# Tuning a minibinder against a DUF1203 protein, swap by swap

The starting design was a 66-residue minibinder that laid its first helix and the flanking loops against a DUF1203 domain-containing protein from Actinomycetes. All structures and binding effects described here were computed, not measured.

Target sequence: MSDYLIHPLNERGTGGVAVTAGGGEPLRCCLRYATAGEEMALFNYEQPLPGDGPYQQKGAVFTHAEDCAGPASVTAYPREWVGRPQALRAYDARGWIHPSTHVHDGADPDAAIASVLAHPEVVEAHSHNLGYGCYMFRVTRR

Starting binder: QHPSEYSFLPDESQELYLKEKLRVYNGELPNSHDTEFEKQKAKEVIEFYKKNQPEIYEKVLKDYLQ

Modelled complex:
Amino acid sequence: MSDYLIHPLNERGTGGVAVTAGGGEPLRCCLRYATAGEEMALFNYEQPLPGDGPYQQKGAVFTHAEDCAGPASVTAYPREWVGRPQALRAYDARGWIHPSTHVHDGADPDAAIASVLAHPEVVEAHSHNLGYGCYMFRVTRR
Amino acid sequence: QHPSEYSFLPDESQELYLKEKLRVYNGELPNSHDTEFEKQKAKEVIEFYKKNQPEIYEKVLKDYLQ
């Protein structure tokens, strides 16, 4: 049982591009891969951080184009994404990157997330796919 | 974003990062919205390691071509 909370992307992409899924695109609203034919929005998501620090990231994400029921769980790692290598970017209360930031192969994502959240200075972490570098989700302590 | 984005991390993390970028460059991951752009970005990371961290580059490349 994990002690973290995943925060799916709840906002819709204003000004995004409508895209019909080819299948396999990661949907940040419901934390699963899209199936072929699903209607999506592709947009530039600026990941929020506290403060005015220099570590803000932004980049392309997919969500459903229309209302989405969200993920099956926010207290369990998305099953379809286990084994995908990730960069886990840990941030402190100023929004500055924390030294617990690391890359992992995706085989034990609960342990990776627990390791950054075990540091009391860390207030949140963002997981990015390692290959294309895209933001996947944000995590905090429960 | 930058080819040196994770160069401050321990060697093991950098090795995983470079290995994954080799997989992108060689078409081993599912296609992206702009696969050729992603391959070019991966090439930049590979060249960064070849030039600036040759020990990591050689270790990863040897294991990758195995």
């Amino acid at each position: 049982m994990s002690d973290y909370l995943i925060h799916p992307l709840n906002e819709r992409g204003t000004g995004g591009v409508a895209v019909t899924a080819g299948g396999g695109e990661p949907l940040r609203c419901c934390l699963r891969y899209a199936t072929a034919g699903e209607e999506m929005a592709l947009f530039n998501y600026e990941q929020p951080l506290p403060g005015d620090g220099p570590y803000q990231q932004k980049g392309a994400v997919f969500t459903h184009a229309e209302d989405c029921a969200g993920p099956a769980s926010v207290t369990a790692y998305p099953r379809e994404w286990v084994g995908r290598p990730q960069a886990l970017r840990a941030y402190d209360a100023r929004g500055w990157i924390h030294p617990s930031t690391h890359v992992h192969d995706g085989a034990d994502p609960d342990a990776a997330i627990a390791s950054v959240l075990a540091h009391p200075e860390v207030v949140e972490a963002h997981s990015h796919n390692l290959g294309y570098g895209c933001y996947m989700f944000r995590v905090t302590r429960r | 974003q930058h080819p040196s984005e994770y160069s401050f991390l321990p060697d093991e993390s950098q090795e995983l990062y470079l290995k994954e970028k080799l997989r992108v460059y060689n078409g081993e991951l599912p296609n992206s919205h702009d696969t050729e752009f992603e391959k070019q970005k991966a090439k930049e990371v590979i060249e960064f390691y070849k030039k600036n961290q040759p020990e990591i580059y050689e270790k990863v490349l040897k294991d990758y071509l195995q």

Along that helix, the binder's Ser13 and Leu16 met a target strand at Val103, while binder residues Tyr17, Glu20, Lys21 and Val24 lined the target's Leu130–Tyr132 loop. The binder's opening loop rested on the target's strands, and its next loop and second helix gathered around target Tyr132.

## Glu20Tyr

On this prediction, Glu20Tyr weakened binding. Like the glutamate, the tyrosine lay against target Pro85, Leu130 and Gly131. Elsewhere, the binder's Val24 and Leu29 left target Tyr132 as its Gln1 and Phe37 moved in, suggesting that the bulky ring disturbed the surrounding fit.

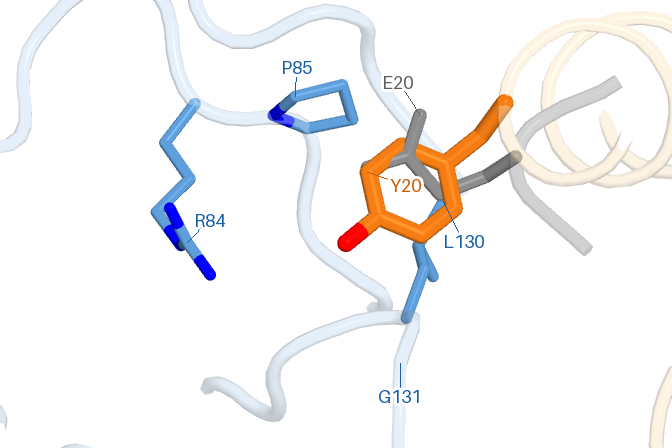
Glu20Tyr beside target Arg84, Pro85, Leu130 and Gly131, with the old side chain gray, the new one orange and target residues blue. The close-ups each come from a single predicted structure, whose polar contacts are dashed; the description keeps to bonds found in a majority of the models.

## Glu20Leu + Val24Asp

The Glu20Leu + Val24Asp design performed far worse in the modelling than the starting design, and could not be placed reliably on the target. Valine had touched target Gly131 and Tyr132, so burying a charge there may have been costly, though either swap could be responsible.

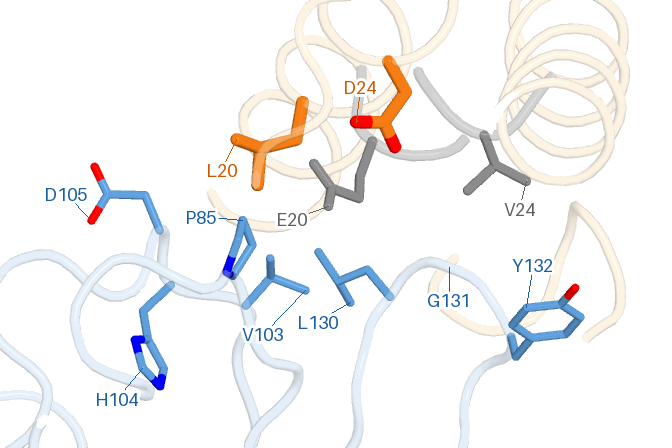
Glu20Leu + Val24Asp with target Pro85, Leu130, Gly131 and Tyr132.

## Leu16Ile + Lys21Gln + Phe37Lys

Following Leu16Ile + Lys21Gln + Phe37Lys, the binder was expected to hold more tightly. Its Ile16 reached target Asp105 as well as Val103 and His104, and its Gln21 hydrogen-bonded to the backbone of target Leu130 instead of Gly131. Binder Lys37 leaned on target Tyr132, whereas the phenylalanine had lacked a lasting contact.

The binder also shifted: its Val24 left target Gly131 and Tyr132, while its Lys41 bonded to the former's backbone and touched the latter. No single swap could be credited, and all three entered the working design.

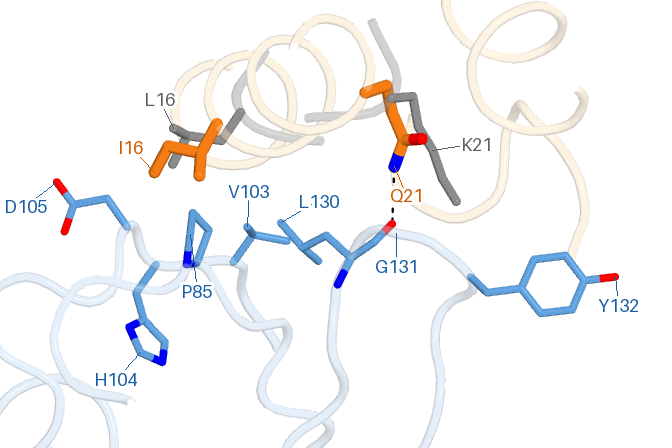
Leu16Ile + Lys21Gln with target Val103, His104, Asp105, Leu130 and Gly131.

## Phe8Trp + His33Phe

The computed effect of Phe8Trp + His33Phe was improved target engagement. Binder Phe8 had made no consistent contact, but the larger tryptophan reached target Ile97 and Thr101, plausibly burying more surface. Binder His33 had touched target Leu42 and Phe62, and its replacement kept only Phe62. Both swaps were carried forward, their separate contributions unknown.

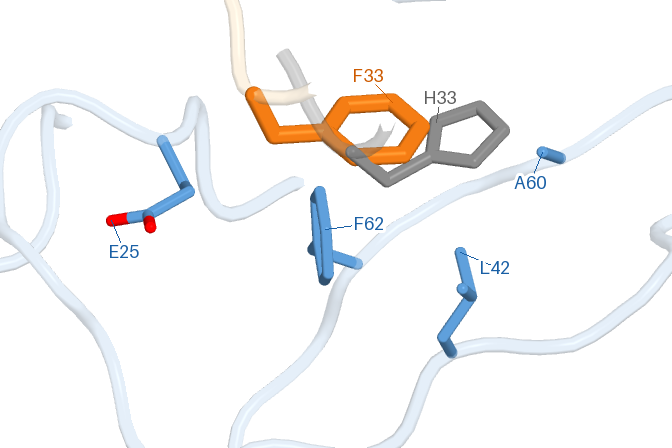
His33Phe among target Glu25, Leu42, Ala60 and Phe62.

## Leu9Val + Ser13Ile + Glu38Lys

Leu9Val + Ser13Ile + Glu38Lys was predicted to make binding much weaker, and no dependable binding arrangement emerged. Binder Ser13 had hydrogen-bonded to the backbone of target Val103, which an isoleucine side chain cannot do. Shortening the binder's Leu9 beside target Thr101 and His102, or reversing the charge of its Glu38, may also have hurt.

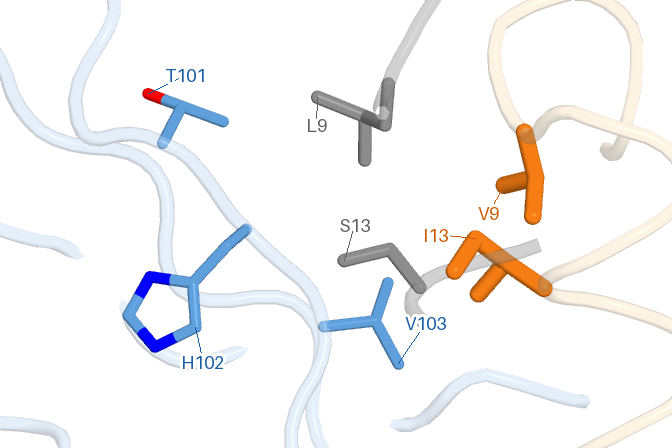
Leu9Val + Ser13Ile beside target Thr101, His102 and Val103.

## Ser13Val + Ile16Leu + Glu38Pro

Modelled against the target, Ser13Val + Ile16Leu + Glu38Pro fared far worse than the working design, again leaving the binder's placement uncertain. Leucine had been workable at binder position 16 in the starting design. The likelier culprits were the lost serine hydroxyl and the proline, which tends to disrupt helices.

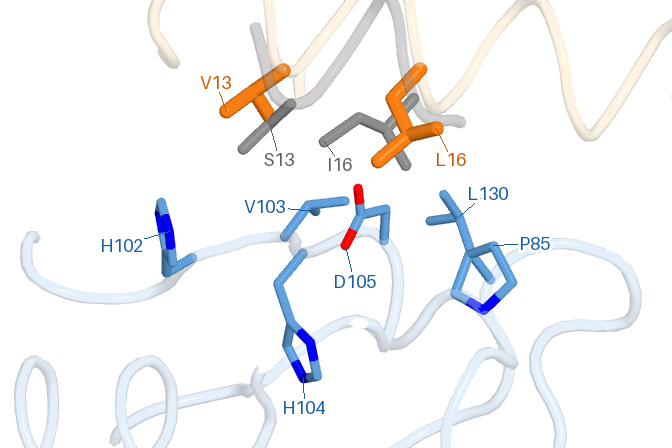
Ser13Val + Ile16Leu along target His102, Val103, His104 and Asp105.

## Lys41Arg

After Lys41Arg, the binder was expected to hold about as tightly as the working design. Arginine lost the hydrogen bond to target Gly131 and only grazed it. New contacts, from binder Phe33 to target Glu25 and binder Lys37 to target Tyr132, may have compensated. The lysine stayed.

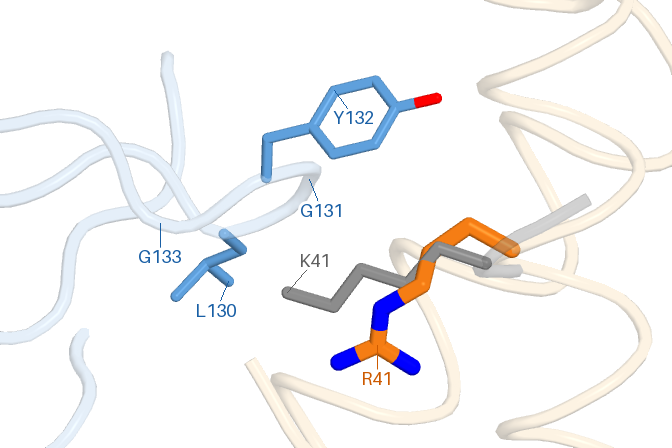
Lys41Arg beside the target loop from Leu130 to Gly133.

## Trp8Phe + Asn31Gly

Predicted engagement fell with Trp8Phe + Asn31Gly. The smaller ring gave up target Ile97 and Thr101, while glycine lost the asparagine's hydrogen bond to target Tyr33 and merely brushed target Gly24. Either loss could explain the decline.

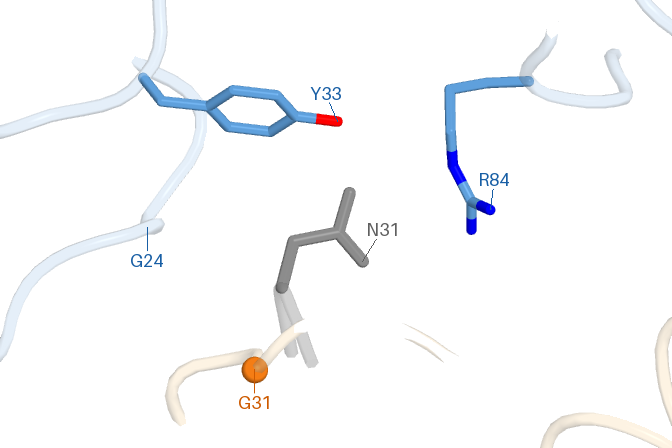
Asn31Gly with target Gly24, Tyr33 and Arg84.

## Gln21Trp + Arg23Glu + Lys41Thr

By this prediction, Gln21Trp + Arg23Glu + Lys41Thr weakened binding greatly and left no trustworthy pose. The binder's Gln21 and Lys41 had bonded to the backbone of target Leu130 and Gly131, while its Arg23 had no regular partner on the target. Replacing both long, flexible hydrogen-bond donors may have released that loop.

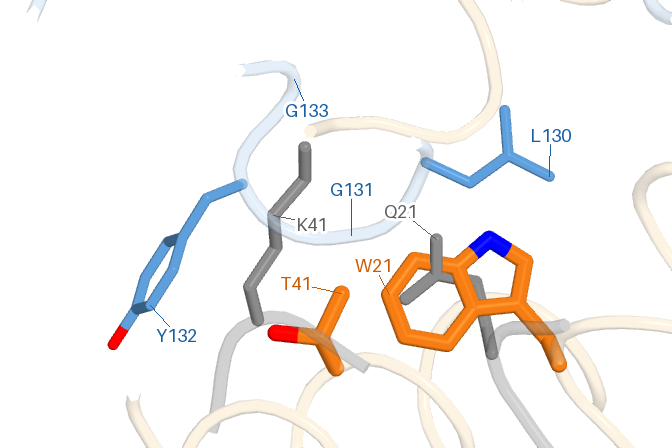
Gln21Trp + Lys41Thr around target Leu130, Gly131, Tyr132 and Gly133.

## Gln1Arg + Glu38Phe

The Gln1Arg + Glu38Phe form was computed to perform on a par with the working design, and was not kept. Binder Arg1 traded glutamine's packing against target Tyr132 for hydrogen bonds to the backbone of target Tyr132 and Gly133. Binder Phe38 settled against that tyrosine, which glutamate had only skimmed. The added contacts brought no evident benefit.

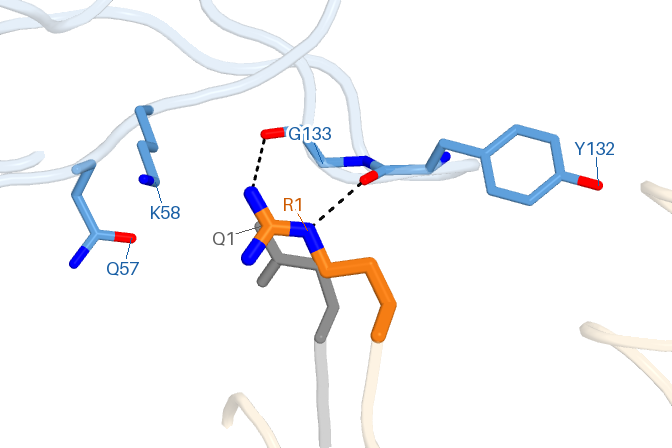
Gln1Arg near target Gln57, Lys58, Tyr132 and Gly133.

## Glu55Lys

With Glu55Lys, the binder was expected to bind about as tightly as before. Neither side chain at this third-helix position engaged the target, which probably explains why reversing the charge mattered so little. The glutamate remained.

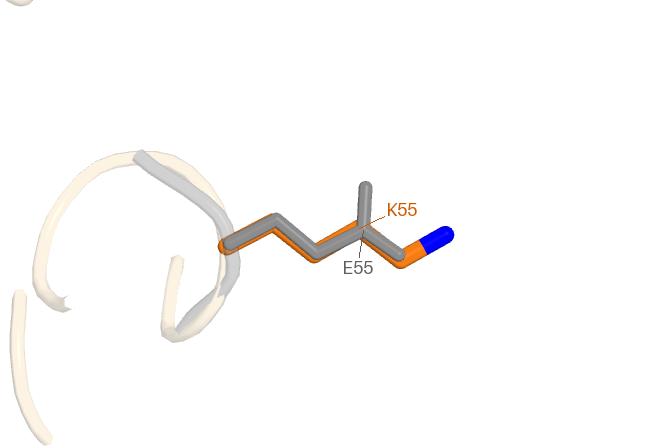
Glu55Lys, with no target residue near enough to be drawn.

## Tyr17Asn + Gln21Arg + Asn31His

Tyr17Asn + Gln21Arg + Asn31His sharply reduced modelled engagement. Binder Asn17 scarcely reached target Leu130, where the tyrosine had rested. The binder's His31 touched target Tyr33 without the earlier hydrogen bond, and its Lys41 lost the bond to target Gly131. Binder Arg21 bonded to the backbone of both target Leu130 and Gly131, but apparently could not offset those losses.

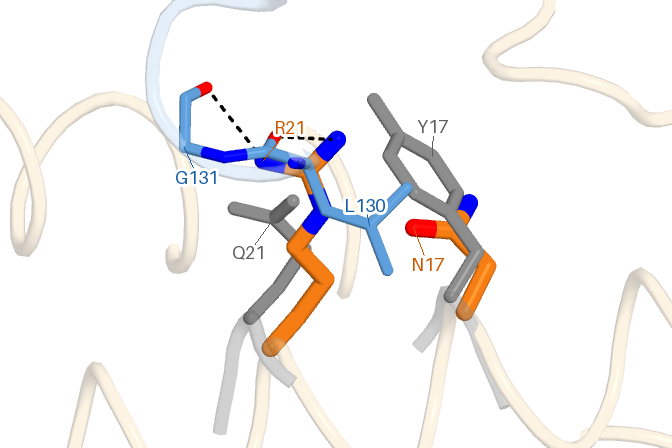
Tyr17Asn + Gln21Arg beside target Leu130 and Gly131.

## Leu29Gly

Leu29Gly was predicted to strengthen binding, and it joined the working design. The leucine no longer had a stable target contact, and glycine made none. However, binder Pro30 now met target Arg84, and binder Glu38 hydrogen-bonded to the backbone of target Tyr132. Glycine's backbone freedom may have let the loop and second helix settle more favorably.

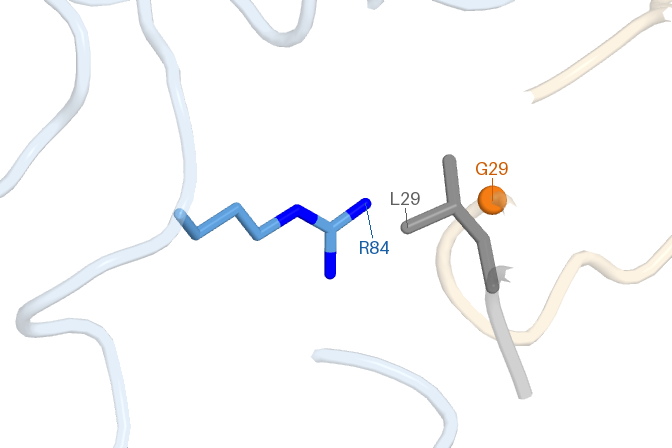
Leu29Gly near target Arg84.

## Ile16Thr

The Ile16Thr design did worse in the modelling than the working design. Both residues touched target Val103, His104 and Asp105, so the contacts alone did not explain it. Threonine is smaller and more polar, and presumably covered this patch less effectively.

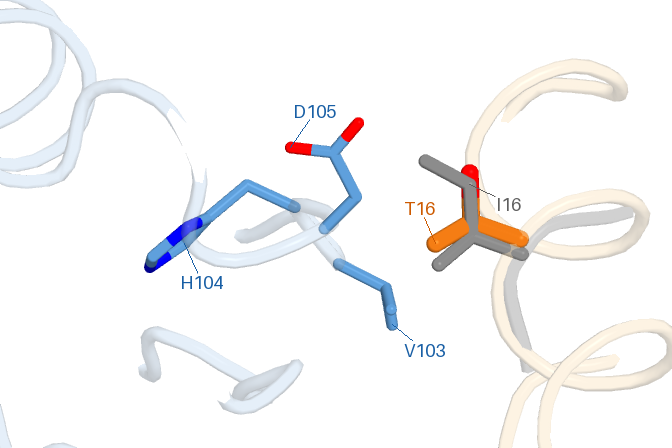
Ile16Thr against target Val103, His104 and Asp105.

## Glu20Tyr + Asn26His + Lys41Arg

Following Glu20Tyr + Asn26His + Lys41Arg, a looser hold was expected. The tyrosine added target Gly131 to its neighbors Pro85 and Leu130, the arginine lost lysine's bond to that glycine, and binder position 26 stayed off the interface. The binder's Pro30, Phe33 and Lys37 also parted from target Arg84, Leu42 and Tyr132, respectively. Glu20Tyr was the leading suspect, having been unfavorable alone.

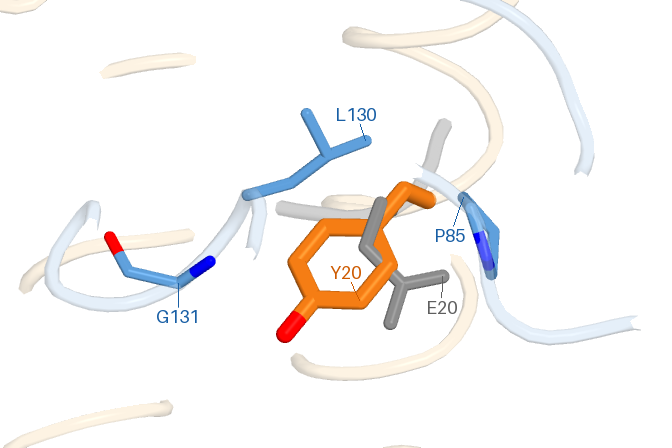
Glu20Tyr with target Pro85, Leu130 and Gly131.

## Ser4Gly + Lys41Arg

Computed engagement with Ser4Gly + Lys41Arg was comparable to that of the working design, which was retained. Binder position 4 had no steady partner either way. This time arginine reproduced lysine's hydrogen bond to target Gly131 and its contact with target Tyr132.

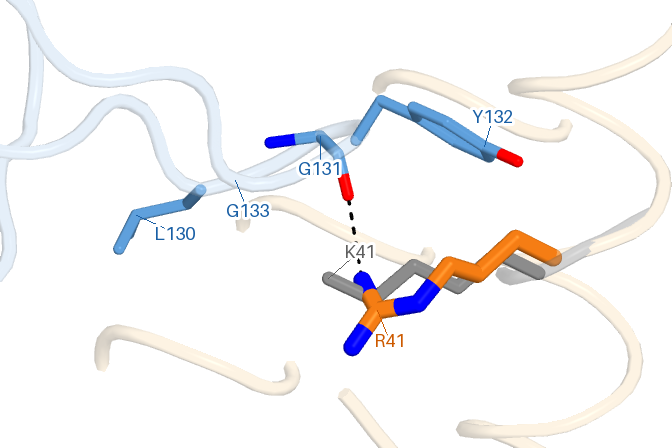
Lys41Arg alongside target Leu130, Gly131, Tyr132 and Gly133.

## The final design and what the target wants

The best design carried Phe8Trp + Leu16Ile + Lys21Gln + Leu29Gly + His33Phe + Phe37Lys. It was predicted to bind far better than the starting design, with a confidently modelled interface.

Final binder: QHPSEYSWLPDESQEIYLKEQLRVYNGEGPNSFDTEKEKQKAKEVIEFYKKNQPEIYEKVLKDYLQ

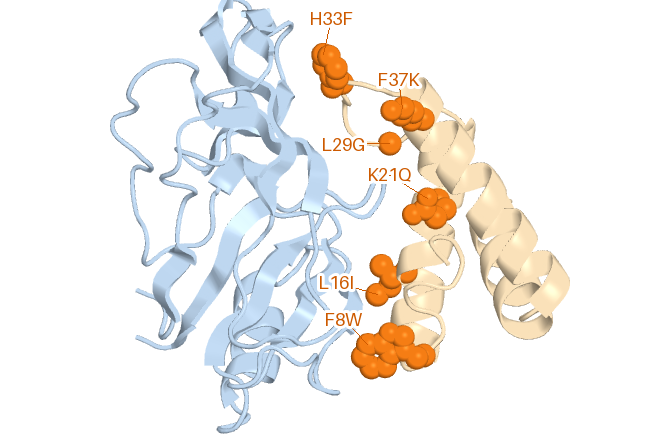
The final complex, with the target pale blue, the binder pale orange and side chains that differ from the start as orange spheres.

On and around the target's strands, the predictions favor nonpolar cover: binder Trp8 on target Ile97 and Thr101, binder Tyr6, Leu9 and Ile16 around target His102 and Val103, and binder Phe33 on target Leu42 and Phe62. Among these sits the binder's small, polar Ser13, bonded to the backbone of target Val103.

At the target's Leu130–Tyr132 loop, they favor backbone hydrogen bonds from the binder's long, polar Gln21, Glu38 and Lys41, supported by packing from its Tyr17, Glu20 and Lys37. Arginine served comparably at binder position 41, and glycine at position 29 was the only gain traced to a single swap.

The predictions argue against tyrosine at binder position 20 and threonine at 16. More tentatively, because these swaps came in groups, they also disfavor replacing the binder's Ser13 with a branched nonpolar residue, shrinking its Trp8 or Tyr17, or putting proline in its second helix.